# Editing a nanobody against an Oxalobacteraceae thioredoxin family protein

The surface that the nanobody covers on this thioredoxin family protein, from an unclassified Oxalobacteraceae bacterium, consists mostly of loops, with exposed aromatic side chains beside an acidic stretch. All structures and changes in binding described here are computed, reflecting how a prediction rates each variant's interface, and none is measured.

Target sequence: MSILTLNADTLPRLQQWLRSDDLLVACLCAAWCDVCRDYRPQFEELAALHPDKHFLWIDIEDQSDLLGDIDVENFPTLLIQRSAHVAFFGSVQPGMQLADRLVQAQAALSGEELARMASSHAHEQQFHLRRRLDDAAA

Starting nanobody: QVQLQESGGGLVQAGGSLRLSCAASGSLSGNLRMGWYRQAPGKEREFVAAIYLGGRKRYADSVKGRFTISRDNAKNTVYLQMNSLKPEDTAVYYCAVRRASWYNEDYWGQGTQVTVSS

Co-folded model of the target and the binder:
């Protein structure tokens, strides 16, 4: 129902989510950004529309080690991943309708379609949160 | 409307240091990422370093360990300390500001020449 804000206390729950094939939608934002503060309630509403999916909020300042060299130039930025693949990484116009359409489009891909799309976006696969967590632990 | 003024460029021998400054003025509300790009003759403009309002920093691989970016939020000024300069660092260095927005809203300075002699 609610979104998960990533921190030391919630990290184990993220790790549990990453063991499944469930679709995960992460929003990368910053607490100092007015756009992000305005967007958070919309992201919570989006999560309520998709109770079968996982919604994660990542503050880029708090999670600088996790993000490493990832370039987050605009806010909000969405990371959508499913299974072993990143389906989408990019900045989006704030709003429920665009984000909802993105989520539904990624959820509708077959496993084969997702793999082909992920293959053509090989650079973005390094942003997969399982890989980011593994790299930060090394 | 954001205005940017770079300073600190010049000629330096290899191994030397320079400190670039960029003062930003105008409508700075929501101005959240400041940085430096460079363009060598005959090459495309490339990223050098950036710093966010909260202090998170990014560097191009070619400058990591040699360049340090910092900012003074009270003065809306970003600095680039360039140490251990190499002839390959020769370029026009541009200050850039990006507002924290869902689309690109970039402002650029006019550039400052850095020349590193061998």
């Amino acid at each position: 129902m609610s979104i998960l804000t990533l921190n030391a206390d919630t990290l184990p729950r993220l790790q549990q989510w990453l063991r499944s094939d469930d679709l995960l939608v992460a929003c990368l934002c910053a607490a100092w950004c007015d756009v992000c503060r305005d967007y958070r309630p919309q992201f919570e509403e989006l999560a309520a529309l998709h109770p079968d999916k996982h919604f994660l909020w990542i503050d880029i300042e708090d999670q600088s080690d996790l993000l490493g060299d990832i370039d987050v130039e605009n806010f909000p930025t969405l990371l959508i991943q499913r299974s072993a693949h990143v389906a989408f990484f990019g900045s989006v116009q704030p709003g429920m309708q665009l984000a909802d359409r993105l989520v539904q489009a990624q959820a509708a891909l077959s496993g084969e379609e997702l793999a082909r799309m992920a293959s053509s976006h090989a650079h973005e696969q390094q942003f997969h949160l399982r890989r980011r967590l593994d790299d930060a632990a090394a | 409307q954001v205005q940017l003024q770079e300073s600190g460029g010049g000629l330096v021998q290899a191994g030397g240091s320079l400190r670039l400054s960029c003062a930003a003025s105008g409508s700075l509300s929501g101005n959240l990422r400041m940085g430096w790009y460079r363009q060598a003759p005959g090459k495309e403009r490339e990223f050098v370093a950036a710093i966010y309002l909260g202090g998170r920093k990014r560097y191009a691989d070619s400058v990591k360990g040699r360049f340090t970016i910092s900012r003074d939020n009270a003065k809306n000024t970003v600095y680039l300390q360039m140490n251990s300069l190499k002839p390959e660092d020769t370029a026009v260095y541009y200050c850039a500001v990006r507002r924290a927005s869902w689309y690109n809203e970039d402002y650029w300075g006019q550039g400052t020449q850095v020349t590193v002699s061998s």

Residues are numbered sequentially along each chain, without an antibody numbering scheme. Edits are always in the binder, and each design is made from and compared with the working design, the best so far.

## Y103D

Y103D, in CDR3, is predicted to weaken binding. The binder's Tyr103 only grazes the target's Asn74, yet with aspartate the complex cannot be placed reliably. So light a contact does not explain the loss.

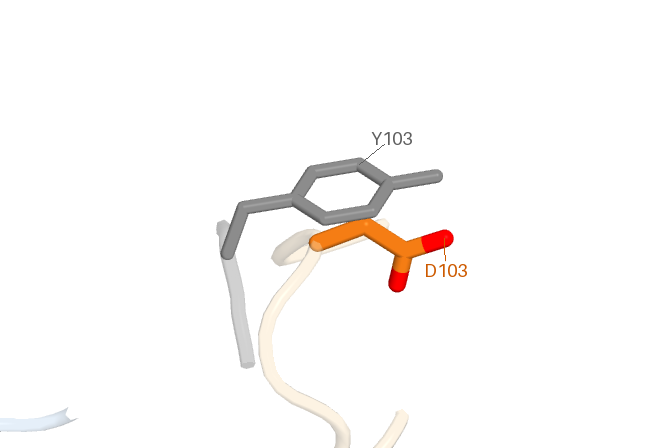
Y103D, with no target residue near enough to draw; in the close-ups, old side chains are gray, new ones orange and target residues blue. Only one of the repeated predictions is pictured each time, with dashes for its possible hydrogen bonds; the text follows the consensus of the predictions, so the two can differ.

## W102S

W102S, also in CDR3, is predicted to be harmless, ranking about level, and is not retained. Tryptophan lies against the target's Val92, Gln93 and Pro94 and hydrogen-bonds through its backbone to Phe75 and Ser91. Serine holds no stable contact, and the neighboring backbone bond from binder Ser101 to Phe75 disappears. New packing elsewhere, on the target's Asn74 and Ser64, may compensate.

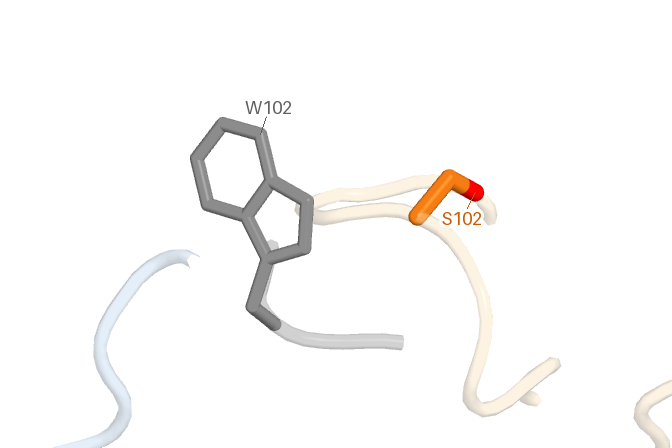
W102S, with the old binder laid onto the new pose and no target residue near enough to draw.

## R33E

The CDR1 edit R33E ranks worse. Arginine forms salt bridges with the target's Asp71 and Glu73, whereas the glutamate variant has no dependable pose. Reversing the charge probably turns attraction into repulsion.

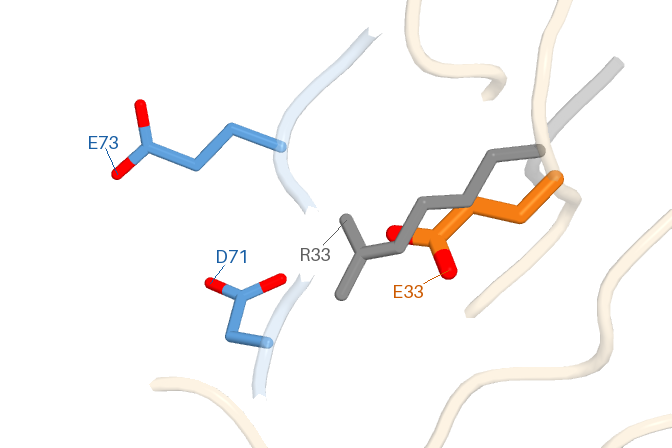
R33E beside the target's Asp71 and Glu73.

## R98D

R98D, in CDR3, is predicted to be harmful. The binder's Arg98 rests against the target's Glu73 and pairs with its charge. Aspartate is shorter and likely repelled, and the binding geometry becomes uncertain.

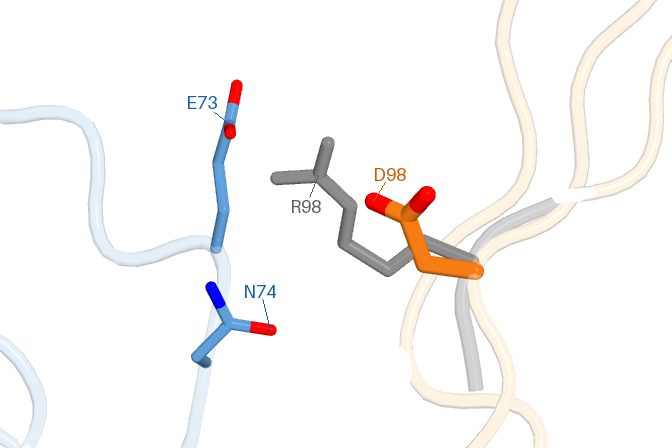
R98D, laid onto the earlier pose, with the target's Glu73 and Asn74.

## G54F

With G54F in CDR2, the nanobody is a poorer predicted binder. The glycine backbone hydrogen-bonds to the target's Glu61, and no convincing complex emerges with phenylalanine. A ring may not fit so close an approach, or the loop may need glycine's flexibility.

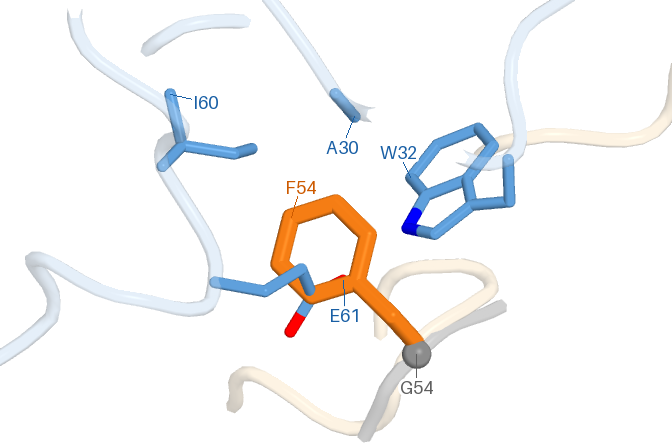
G54F, laid onto the earlier pose, with the target's Ala30, Trp32, Ile60 and Glu61.

## Y52W, R98S and W102M

Together, Y52W, R98S and W102M are predicted to weaken binding. In CDR2, tyrosine packs against the target's Trp32, Ile60 and Val72 and hydrogen-bonds to the Val72 backbone. The design enlarges this ring, removes the salt bridge to Glu73 and replaces the tryptophan lying on Pro94. Its pose is unresolved, and no single edit can be blamed.

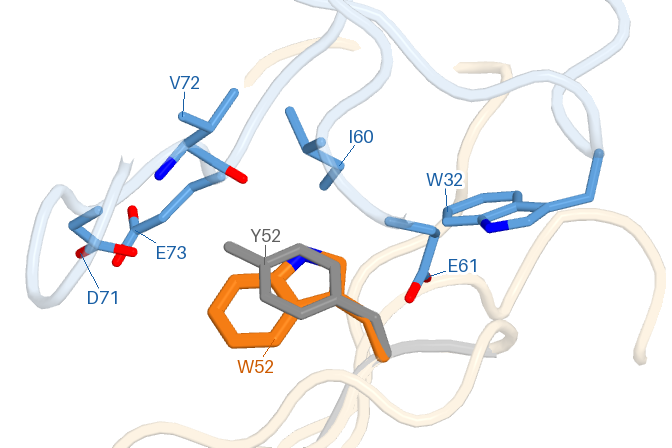
Y52W, laid onto the earlier pose, with the target's Trp32, Ile60, Glu61, Asp71, Val72 and Glu73.

## L32Y

L32Y, in CDR1, is predicted to strengthen binding and enters the working design. Leucine packs against the target's Trp32, while tyrosine makes no lasting contact. The benefit appears indirect, perhaps from a shift of the loops: binder Asn31 now hydrogen-bonds to the target's Asp34, and binder Tyr52 and Arg56 reach Phe75 and Ser64, respectively.

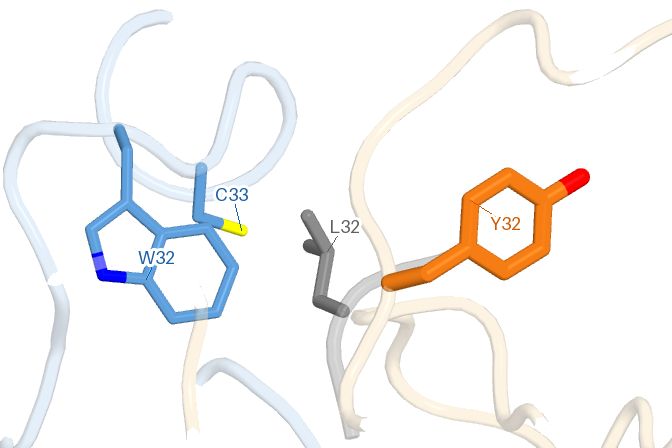
L32Y near the target's Trp32 and Cys33.

## Y103T

The Y103T design ranks worse. The backbone of binder Tyr103 now hydrogen-bonds to the target's Asn74, but threonine leaves the pose in doubt. Since either residue has the backbone atoms for this bond, the ring may serve to shape CDR3.

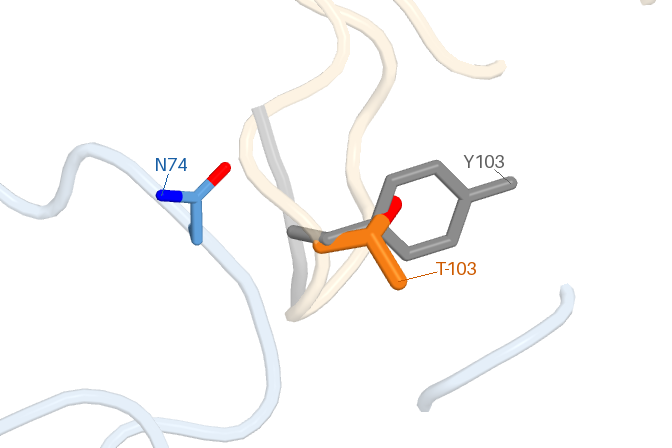
Y103T near the target's Asn74.

## A100L

A100L, in CDR3, is predicted to be helpful and is carried forward. Alanine touches the target's Trp32 and Phe75, and leucine keeps these contacts while extending to Glu73. A larger nonpolar side chain plausibly fills the space by the aromatic rings better, even though binder Tyr52 loses contact with Phe75.

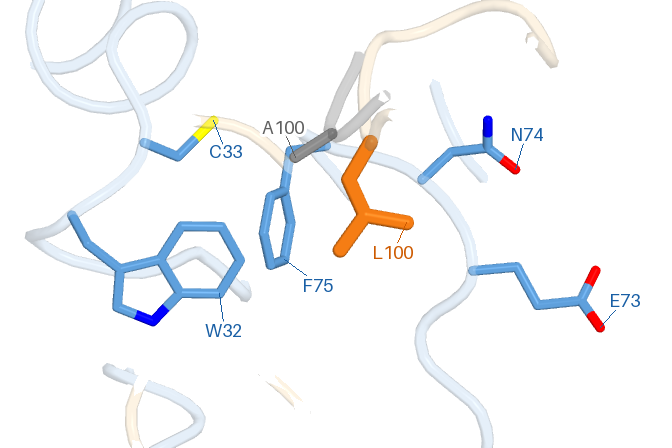
A100L among the target's Trp32, Cys33, Glu73, Asn74 and Phe75.

## Y32N, L53H and W102I

Combining Y32N, L53H and W102I gives a poorer predicted binder. The first two edits change little: binder position 32 still skims the target's Trp32, and CDR2 position 53 still packs against it. Isoleucine at 102 keeps the target's Gln93 but loses Pro94 and the backbone bond to Phe75. Hydrogen bonds from binder Asn31, Ser101 and Tyr103 also vanish. This suggests a loosened CDR3, although no edit is isolated.

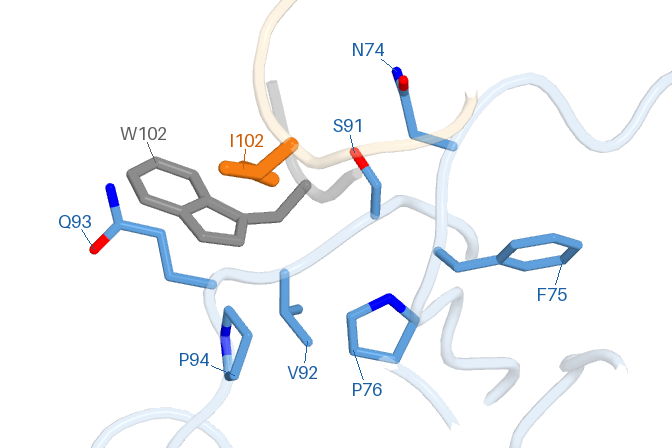
W102I with the target's Asn74, Phe75, Pro76, Ser91, Val92, Gln93 and Pro94.

## Y103D in the updated working design

Y103D, now alongside L32Y and A100L, is predicted to be harmful. Aspartate loses tyrosine's backbone bond to the target's Asn74, and binder Ser101 loses its bonds to Asn74 and Phe75. As with threonine, the likely cause is that CDR3 holds its shape less well without the ring.

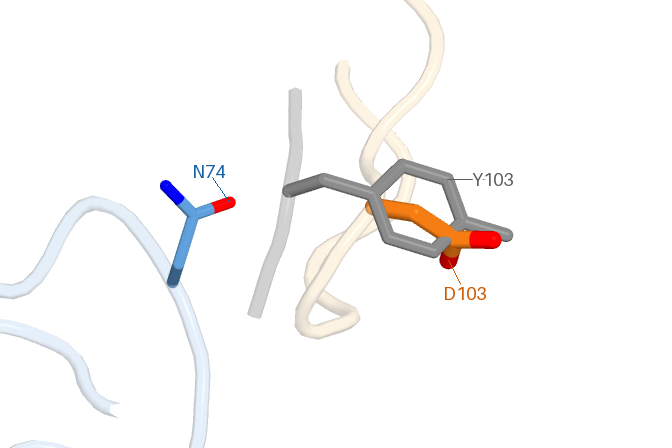
Y103D near the target's Asn74.

## Y32N, L53H and S101T

Y32N, L53H and S101T together rank better, and all three join the working design. Binder positions 32 and 53 meet the target's Trp32 as before, and threonine preserves serine's backbone bonds to Asn74 and Phe75. Binder Arg98 gains a hydrogen bond to the Glu73 backbone. Branched threonine might stiffen CDR3, but the credit belongs to the set. That Y32N and L53H are accommodated here points toward W102I as the earlier liability, without proving it.

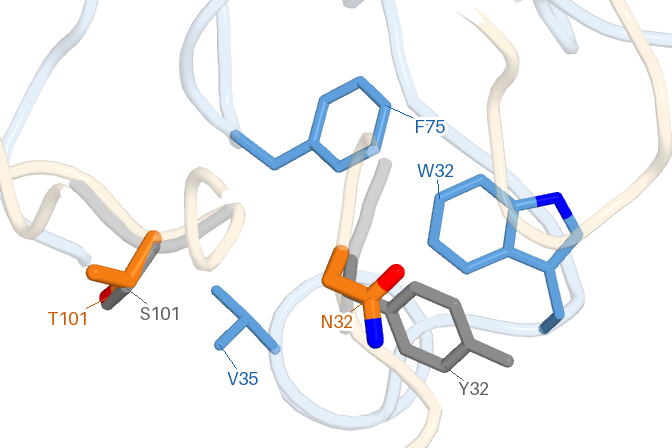
S101T and Y32N with the target's Trp32, Val35 and Phe75.

## N31I

N31I, in CDR1, is predicted to weaken binding sharply. Asparagine packs against the target's Cys33 and hydrogen-bonds to both the backbone and side chain of Asp34. An isoleucine side chain cannot form such bonds, which probably explains why no credible pose remains.

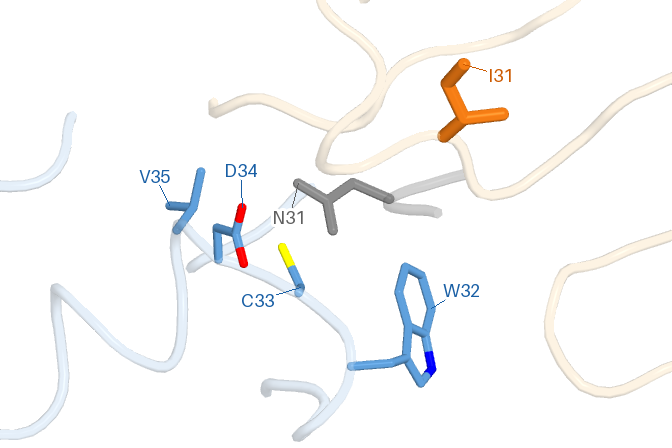
N31I with the target's Trp32, Cys33, Asp34 and Val35.

## W102Q

The W102Q design ranks far worse. Glutamine retains only the contact with the target's Pro94, giving up Gln93 and the bonds to Phe75 and Ser91, while binder Asn31 loses its bonds to Asp34. Because serine is tolerated in the starting design, tryptophan's value may depend on the surrounding edits; the contacts alone do not settle the difference.

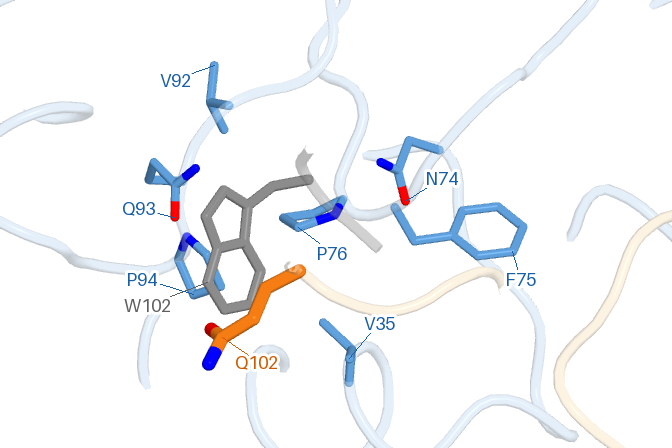
W102Q with the target's Val35, Asn74, Phe75, Pro76, Val92, Gln93 and Pro94.

## Y52R

Y52R makes a much poorer predicted binder. Tyrosine packs against the target's Trp32, Ile60 and Val72 while hydrogen-bonding to Asp71 and the Val72 backbone. With arginine, the model finds no trustworthy arrangement. Despite the acids nearby, this largely nonpolar site seems to suit a ring with a hydroxyl better than a flexible, charged chain.

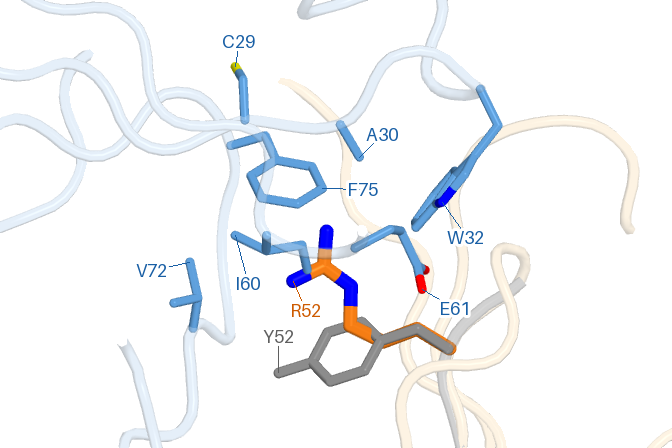
Y52R, laid onto the earlier pose, with the target's Cys29, Ala30, Trp32, Ile60, Glu61, Val72 and Phe75.

## R58L

R58L, in CDR2, is predicted to strengthen binding and is kept. Leucine gives up arginine's salt bridge to the target's Asp71 and hydrogen bond to the Asp69 backbone, but still packs against both residues. Binder Arg56 gains a hydrogen bond to Ser64, and binder Trp102 reaches Val35. The lost charge pair may be dispensable because binder Arg33 also pairs with Asp71.

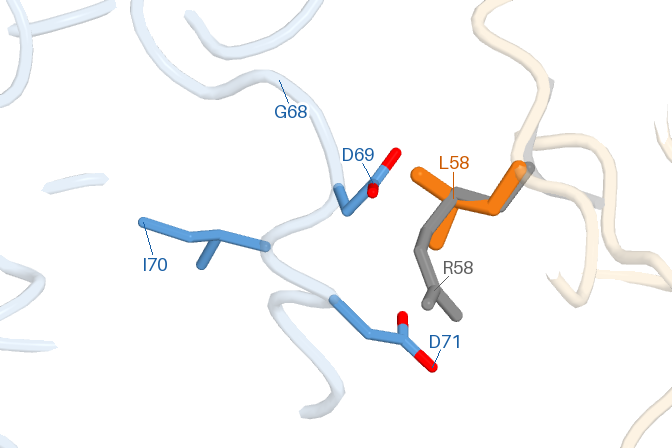
R58L with the target's Gly68, Asp69, Ile70 and Asp71.

## The final design

The best design carries L32N, L53H, R58L, A100L and S101T. It ranks far better than the start, and its interface is predicted with confidence.

Final nanobody: QVQLQESGGGLVQAGGSLRLSCAASGSLSGNNRMGWYRQAPGKEREFVAAIYHGGRKLYADSVKGRFTISRDNAKNTVYLQMNSLKPEDTAVYYCAVRRLTWYNEDYWGQGTQVTVSS

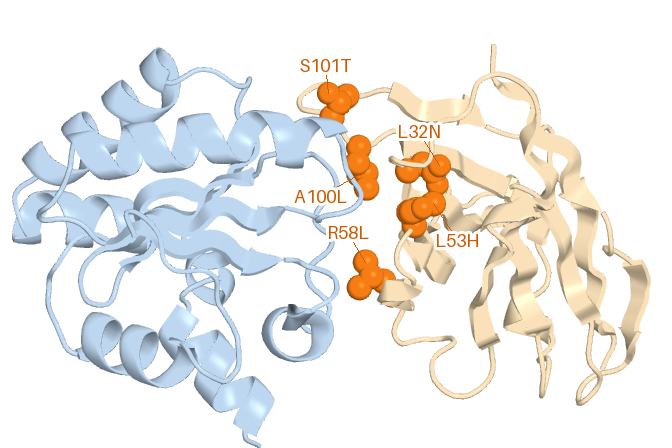
The final complex, with the target pale blue, the binder pale orange and side chains that differ from the start as orange spheres.

## What this target wants from a binder

Against the target's Trp32 and its nonpolar neighbors, the predictions favor tyrosine at binder position 52 and leucine at 100. They favor arginines at binder positions 33 and 98, facing the target's Glu73, and asparagine at 31 for hydrogen bonds to Asp34. The CDR3 backbone runs along the target's Asn74 and Phe75, apparently supported by binder Tyr103 and, in later designs, Trp102. Binder positions 32 and 53 accept polar residues when combined with threonine at 101, and 58 fares better with leucine than arginine.

The predictions disfavor acids at binder positions 33, 98 and 103, a bulky replacement for Gly54, a nonpolar one for Asn31, and loss of the rings at 52 and 103. Positive charge appears useful only at particular sites, even on this acidic surface.